Designing a nanobody against a Spo0A C-terminal domain protein

How can a nanobody's loops match a helical surface that mixes oily side chains with charges of both signs? Nonpolar patches favor close cover, while a charge shielded from water generally needs a polar partner. This site belongs to a sporulation initiation factor Spo0A C-terminal domain-containing protein from an unclassified Anaerotruncus.

Target sequence: MTTVESQIYEFLRKGGKEFKALSCAIMVMERLLFEEKKSIYDIQVTKDIYPEVVKLMGGGPASVTRNIARAARKCWKSQEAQIREKVIGEPCEDMHAPRDLILYLAVYAHFGIPYYEAIRKFPGDFG

Starting nanobody: QVQLQESGGGLVQAGGSLRLSCAASGRTSIIYAMGWFRQAPGKEREFVAAIKIFVSKTYDADSVKGRFAISRDNAKNTVYLQMNSLKPEDTAVYYCAAQGPIGYPGKLESYDYWGQGTQVTVSS

All structures and binding effects here come from computation, not experiment. Numbering runs sequentially along each chain rather than by an antibody scheme. Each step alters the parent, the best design so far. Substitutions are always in the nanobody, whose binding loops are CDR1, CDR2 and CDR3.

Problem: What happens with Arg27 to Glu in CDR1, plus Gly103 to Leu and Ser110 to Leu in CDR3?

Solution: The modelled interaction gets weaker. Glu27 has no steady partner. Leu103 settles against the target's Glu5 and Tyr9, but position 110 loses its backbone hydrogen bond to target Arg13. The pose shifts, and the nanobody's Tyr32 releases target Glu30, so the new packing may come at a cost elsewhere.

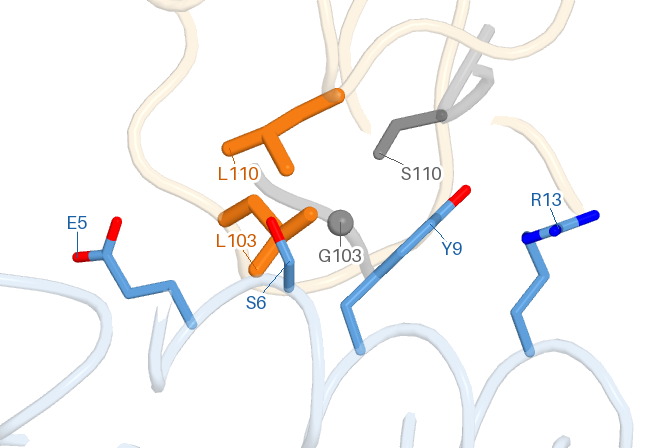
Gly103 to Leu and Ser110 to Leu by target Glu5, Ser6, Tyr9 and Arg13, with old side chains gray, new ones orange and target residues blue. Throughout, dashed lines are the polar contacts of just the one model drawn; the description keeps to bonds found in a majority of the models.

Problem: How do Ile30 to Lys, Tyr59 to Ser and Ser110 to Asp, one in each loop, fare together?

Solution: They are expected to hurt badly, leaving no reliable pose. Ile30 grazes target Cys24, Met27 and Leu56 in the parent, and Tyr59 grazes Ala109. Lysine may suit that nonpolar patch poorly, but no substitution can be singled out.

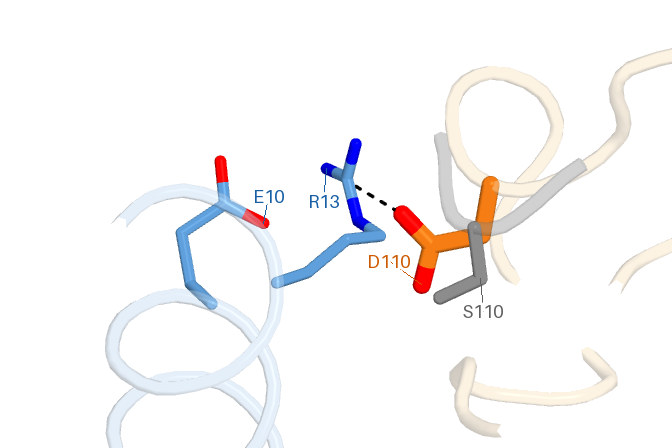
Ser110 to Asp with target Glu10 and Arg13.

Problem: What about Ser29 to Trp in CDR1, with Tyr104 to Phe and Lys107 to His in CDR3?

Solution: The set is predicted to be very harmful, and the complex becomes uncertain. In the parent, Tyr104 and Lys107 both lean on target Met1, while Ser29 brushes Met27 and Leu56. Tryptophan might be too bulky there.

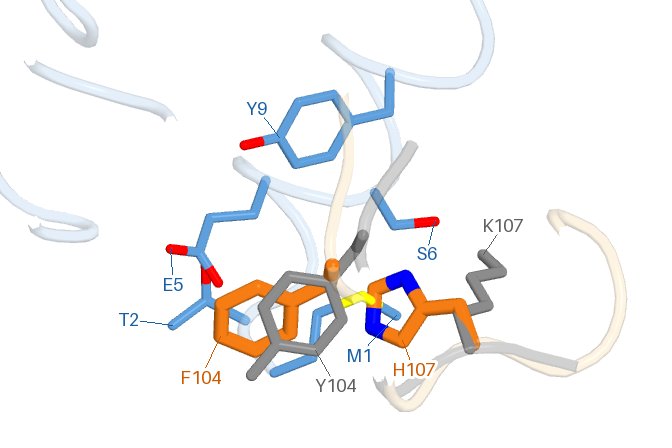
Tyr104 to Phe and Lys107 to His on the parent's pose, near target Met1, Glu5 and Tyr9.

Problem: What follows from Ile31 to Leu in CDR1 and Tyr104 to Ala in CDR3?

Solution: The modelled interaction gets stronger, and this becomes the parent. Leu31 skims target Met27 just as isoleucine does. Ala104 keeps target Tyr9 but gives up Met1, and framework Lys76 loses its salt bridge to target Glu35. The ring at 104 seems dispensable, though these losses do not explain the gain.

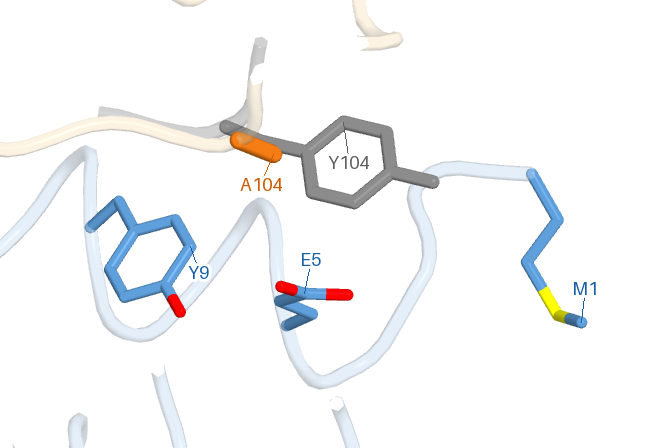
Tyr104 to Ala beside target Met1, Glu5 and Tyr9.

Problem: How does this parent take Val55 to Lys in CDR2 and Ala104 to Gly?

Solution: A large loss is predicted, with no dependable binding arrangement. The parent's Val55 rests against target Glu30, and Ala104 against Tyr9. Lysine could in principle pair with glutamate, but its length may not fit, or glycine may loosen CDR3.

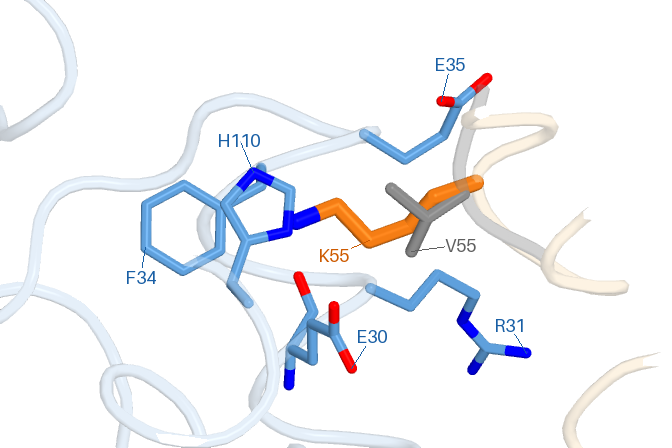
Val55 to Lys on the parent's pose, among target Glu30, Arg31, Glu35 and His110.

Problem: What does Tyr111 to Asn do alone in CDR3?

Solution: It is expected to hurt. Both residues make only glancing contact with target Arg13, so the interface offers no explanation. Perhaps the ring supports the loop's shape.

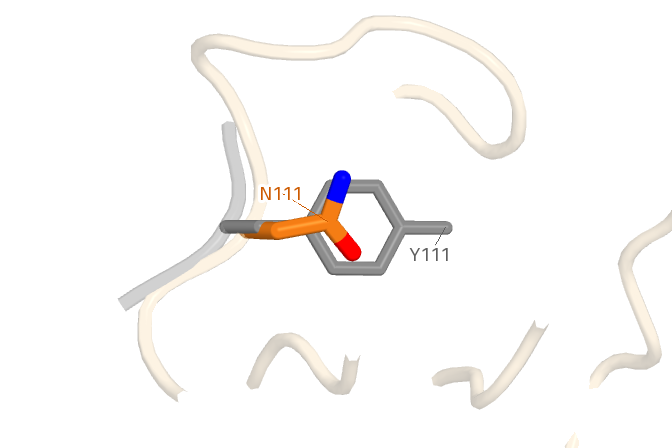
Tyr111 to Asn, with no target residue close enough to draw.

Problem: What results from Ile30 to Val and Tyr32 to Phe in CDR1, with Ala104 to Lys?

Solution: The modelled interaction gets much weaker, and no trustworthy pose emerges. The parent's Tyr32 covers target Met27 and hydrogen-bonds to Glu30, and phenylalanine lacks its hydroxyl. Trimming Ile30 near target Leu56 or placing a charge by Tyr9 could also contribute.

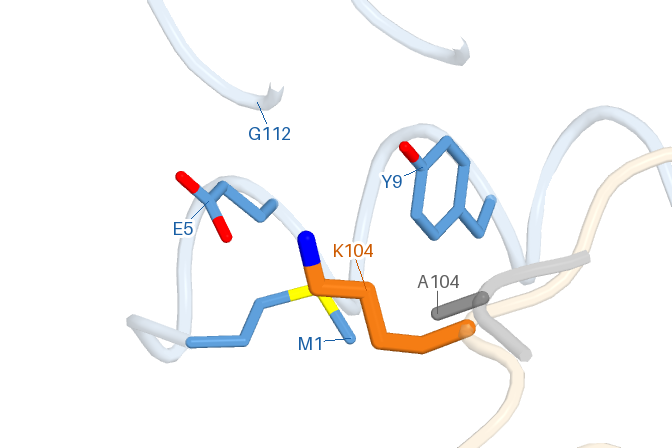
Ala104 to Lys near target Met1, Glu5 and Tyr9.

Problem: And Tyr32 to Arg, Ser56 to Asp and Gly103 to Ala, spanning all three loops?

Solution: These are expected to hurt severely, and their placement is unresolved. The ring against target Met27 is removed. Ser56, whose backbone bonds to target Glu35, becomes an acid that might repel it. Gly103 lies at the edge of target Tyr9, and the effects cannot be separated.

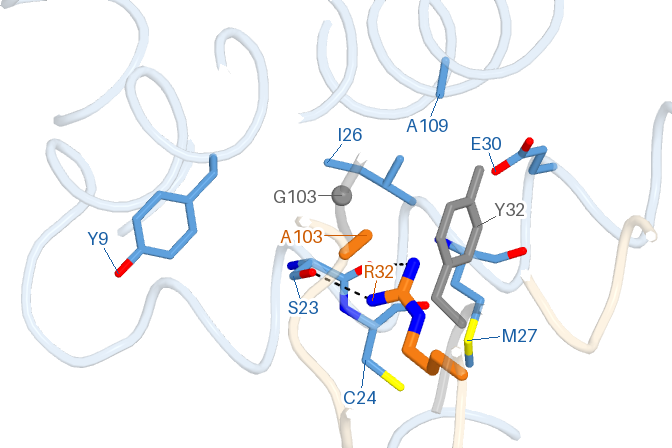
Tyr32 to Arg and Gly103 to Ala with target Tyr9, Ser23, Met27 and Glu30.

Problem: What comes of Pro101 to Thr and Lys107 to Ser in CDR3?

Solution: The pair is predicted to be harmless, but without gain it is not kept. Position 101 trades target Ser23, Cys24 and Met27 for Arg13, a plausibly even exchange. Ser107 just reaches target Ser6, whereas lysine has no steady contact.

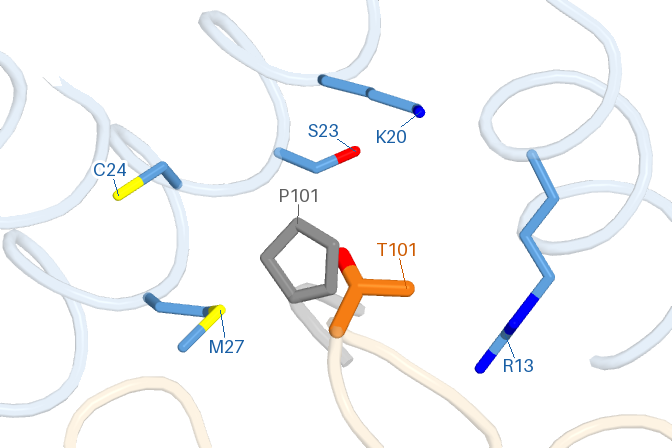
Pro101 to Thr among target Arg13, Ser23, Cys24 and Met27.

Problem: How does Tyr111 to Arg fare?

Solution: It is predicted to be very harmful, with no convincing complex. A positive charge near target Arg13 may be unwelcome, but asparagine's result suggests that losing tyrosine matters in itself.

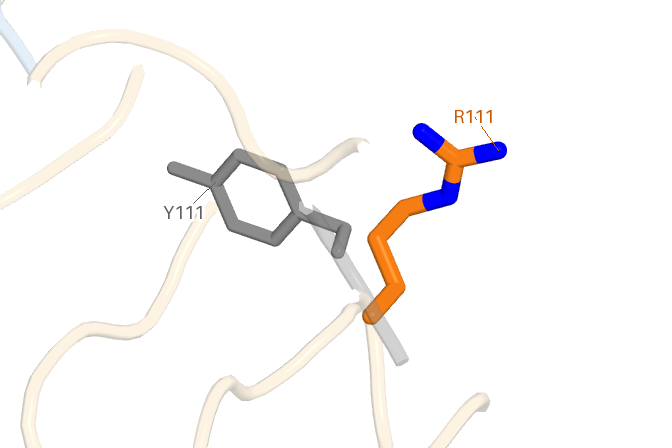
Tyr111 to Arg, with no target residue within drawing range.

Problem: What is the effect of Ser56 to Gly in CDR2?

Solution: Predicted binding hardly changes, and the parent stays. The backbone hydrogen bond to target Glu35 disappears, as does contact between the nanobody's Phe54 and target Met27. Neither appears essential.

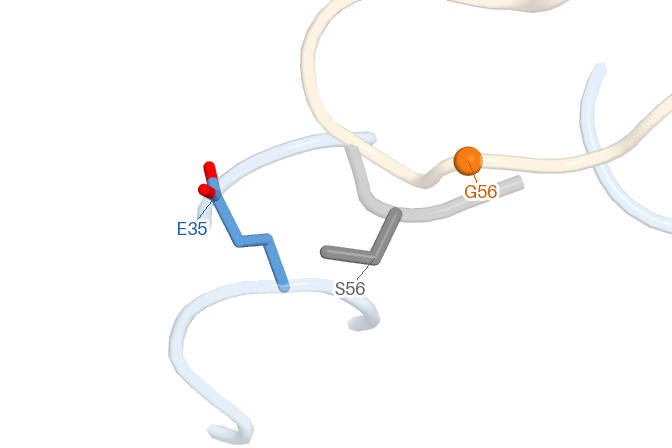
Ser56 to Gly beside target Glu35.

Problem: What happens with Ser29 to Ile in CDR1?

Solution: The modelled interaction weakens sharply, and the pose is no longer credible. Serine only brushes target Met27 and Leu56, so an oily replacement might seem suitable. Together with the tryptophan variant, this suggests that the position needs something small or polar.

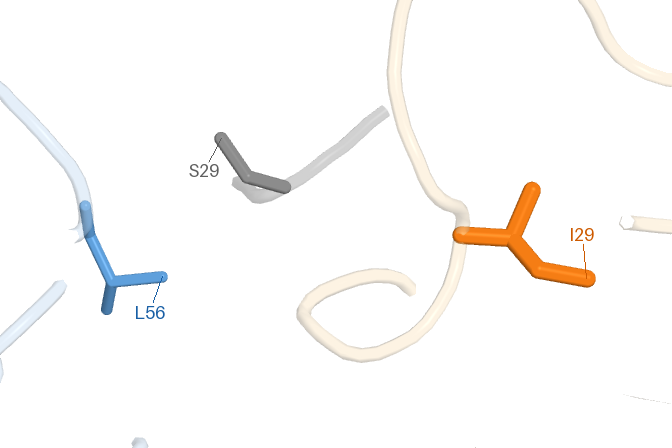
Ser29 to Ile on the parent's pose, near target Leu56.

Problem: What about Tyr111 to Asp?

Solution: This is expected to hurt greatly, leaving the pose in doubt despite a charge complementary to target Arg13. Neutral, positive and negative replacements all do worse, consistent with a structural role for the tyrosine.

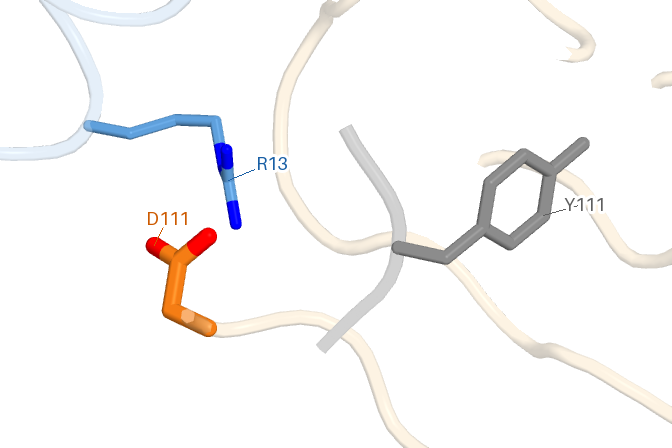
Tyr111 to Asp on the parent's pose, near target Arg13.

Problem: How do Ile53 to Gln in CDR2, and Pro105 to Leu and Ser110 to Asp in CDR3, perform?

Solution: They are predicted to be helpful and are carried forward. Positions 53 and 105 have no steady target contact before or after. Where Ser110 only grazes target Arg13, Asp110 lies against it, forming a salt bridge and a backbone hydrogen bond. The backbones of nanobody Pro101 and Ile102 also gain bonds to target Arg13 and Ser23, respectively. Charge pairing is a plausible cause, but it is not isolated, and Asp110 also belongs to the second step's much weaker variant.

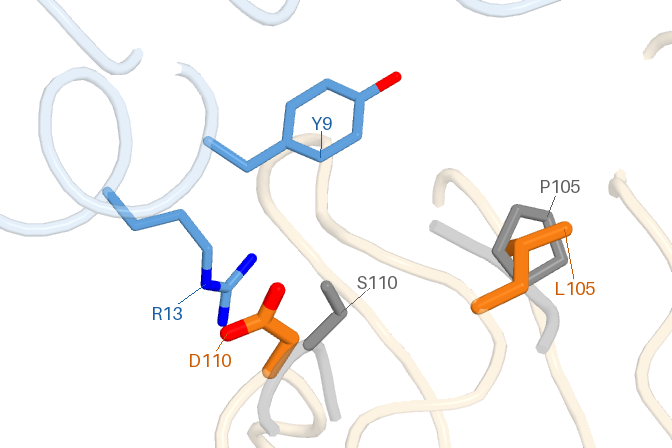
Ser110 to Asp and Pro105 to Leu with target Tyr9 and Arg13.

Problem: What do Phe54 to Met in CDR2 and Pro101 to Ala do together?

Solution: The modelled interaction is about the same, so neither is adopted here. Met54 retains target Met27 and Arg31 and adds Leu56. Ala101 keeps the backbone bond to target Arg13 but loses proline's packing against it.

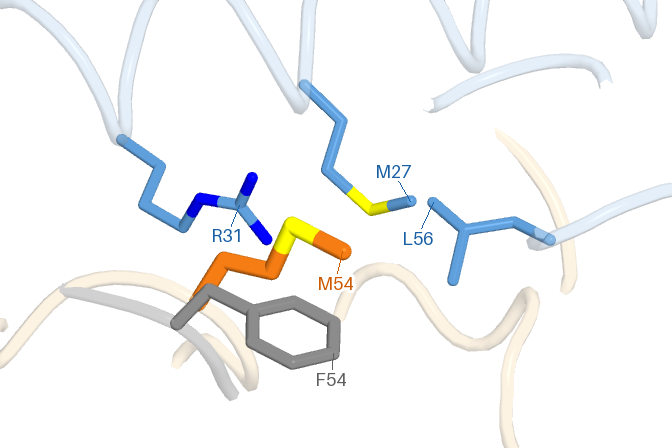
Phe54 to Met among target Met27, Arg31 and Leu56.

Problem: What follows from Ile102 to Val and Lys107 to Pro in CDR3?

Solution: They are expected neither to help nor to hurt, and the parent stands. Val102 keeps target Tyr9 and the backbone bond to Ser23, gains Ile26, and loses the bond to Arg13. Position 107 loses its hydrogen bond to target Ser6, and Asp110 its salt bridge. New packing by the nanobody's Pro101 and Ala104 may compensate.

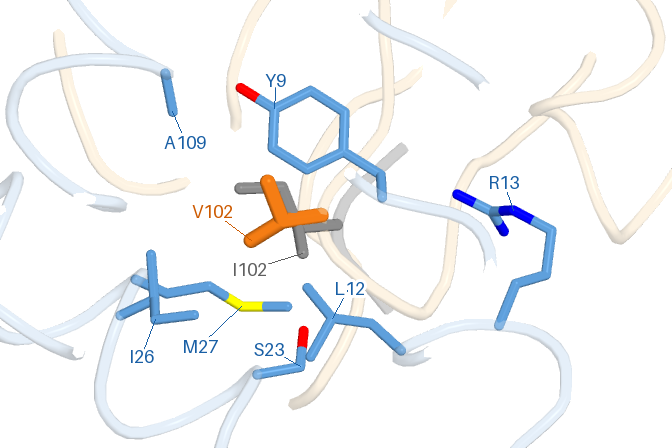
Ile102 to Val amid target Tyr9, Arg13, Ser23 and Ile26.

Problem: What does Phe54 to Met do alone?

Solution: It is expected to help, giving a new parent. Methionine again reaches target Leu56 while holding Met27 and Arg31, probably because a flexible chain follows this surface better than a rigid ring. In CDR1, Ser29 gains a hydrogen bond to the backbone of target Leu56, and Ile30 meets Met57. By comparison, Pro101 to Ala appears to cancel this benefit.

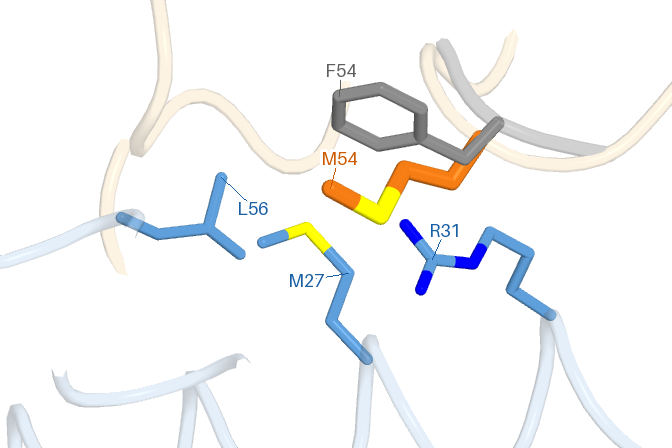
Phe54 to Met with target Met27, Arg31 and Leu56.

Problem: How do Tyr32 to Trp, Ile102 to Ser and Asp112 to Ser fare?

Solution: Predicted binding falls steeply, and no pose is well supported. The set removes the hydroxyl that bonds to target Glu30, the oily side chain against Tyr9, and a salt bridge to Arg13. Any of these losses could matter.

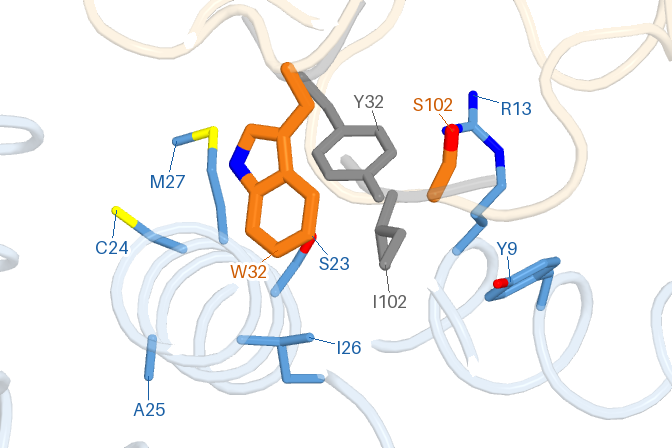
Ile102 to Ser and Tyr32 to Trp on the parent's pose, near target Tyr9, Ser23 and Met27.

The best design carries Ile31 to Leu, Ile53 to Gln, Phe54 to Met, Tyr104 to Ala, Pro105 to Leu and Ser110 to Asp. It is predicted to bind far better than the start, with a confidently modelled interface.

Final nanobody: QVQLQESGGGLVQAGGSLRLSCAASGRTSILYAMGWFRQAPGKEREFVAAIKQMVSKTYDADSVKGRFAISRDNAKNTVYLQMNSLKPEDTAVYYCAAQGPIGALGKLEDYDYWGQGTQVTVSS

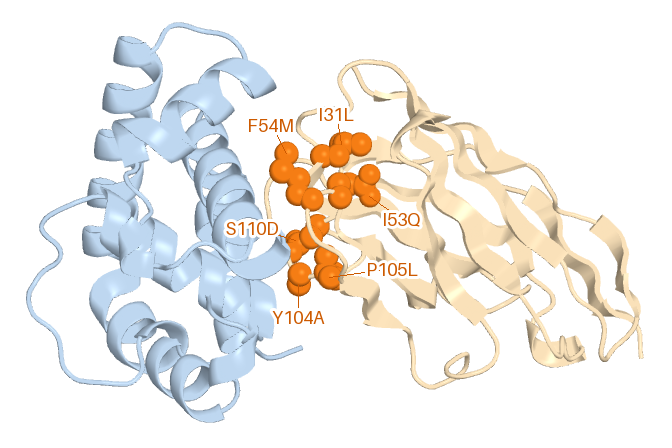
The final complex, with the target pale blue, the nanobody pale orange and side chains differing from the start as orange spheres.

The predictions favor a binder that surrounds target Arg13 with acids, here Asp110 and Asp112, supported by Pro101. Target Tyr9 suits a branched nonpolar residue at 102, whose backbone bonds to Ser23, and needs no ring at 104. Target Glu30 is met by Tyr32's hydroxyl and Lys52's charge, with Val55 alongside, while Lys52 and Lys57 bond to the backbone of target Ala109 and His110. The patch of target Met27, Arg31 and Leu56 favors flexible methionine at 54.

The predictions argue against bulky nonpolar residues at nanobody position 29 and polar or charged replacements for Tyr111, although both positions make little contact when tested. Replacing Tyr32 also looks risky, though that evidence comes only from combined substitutions.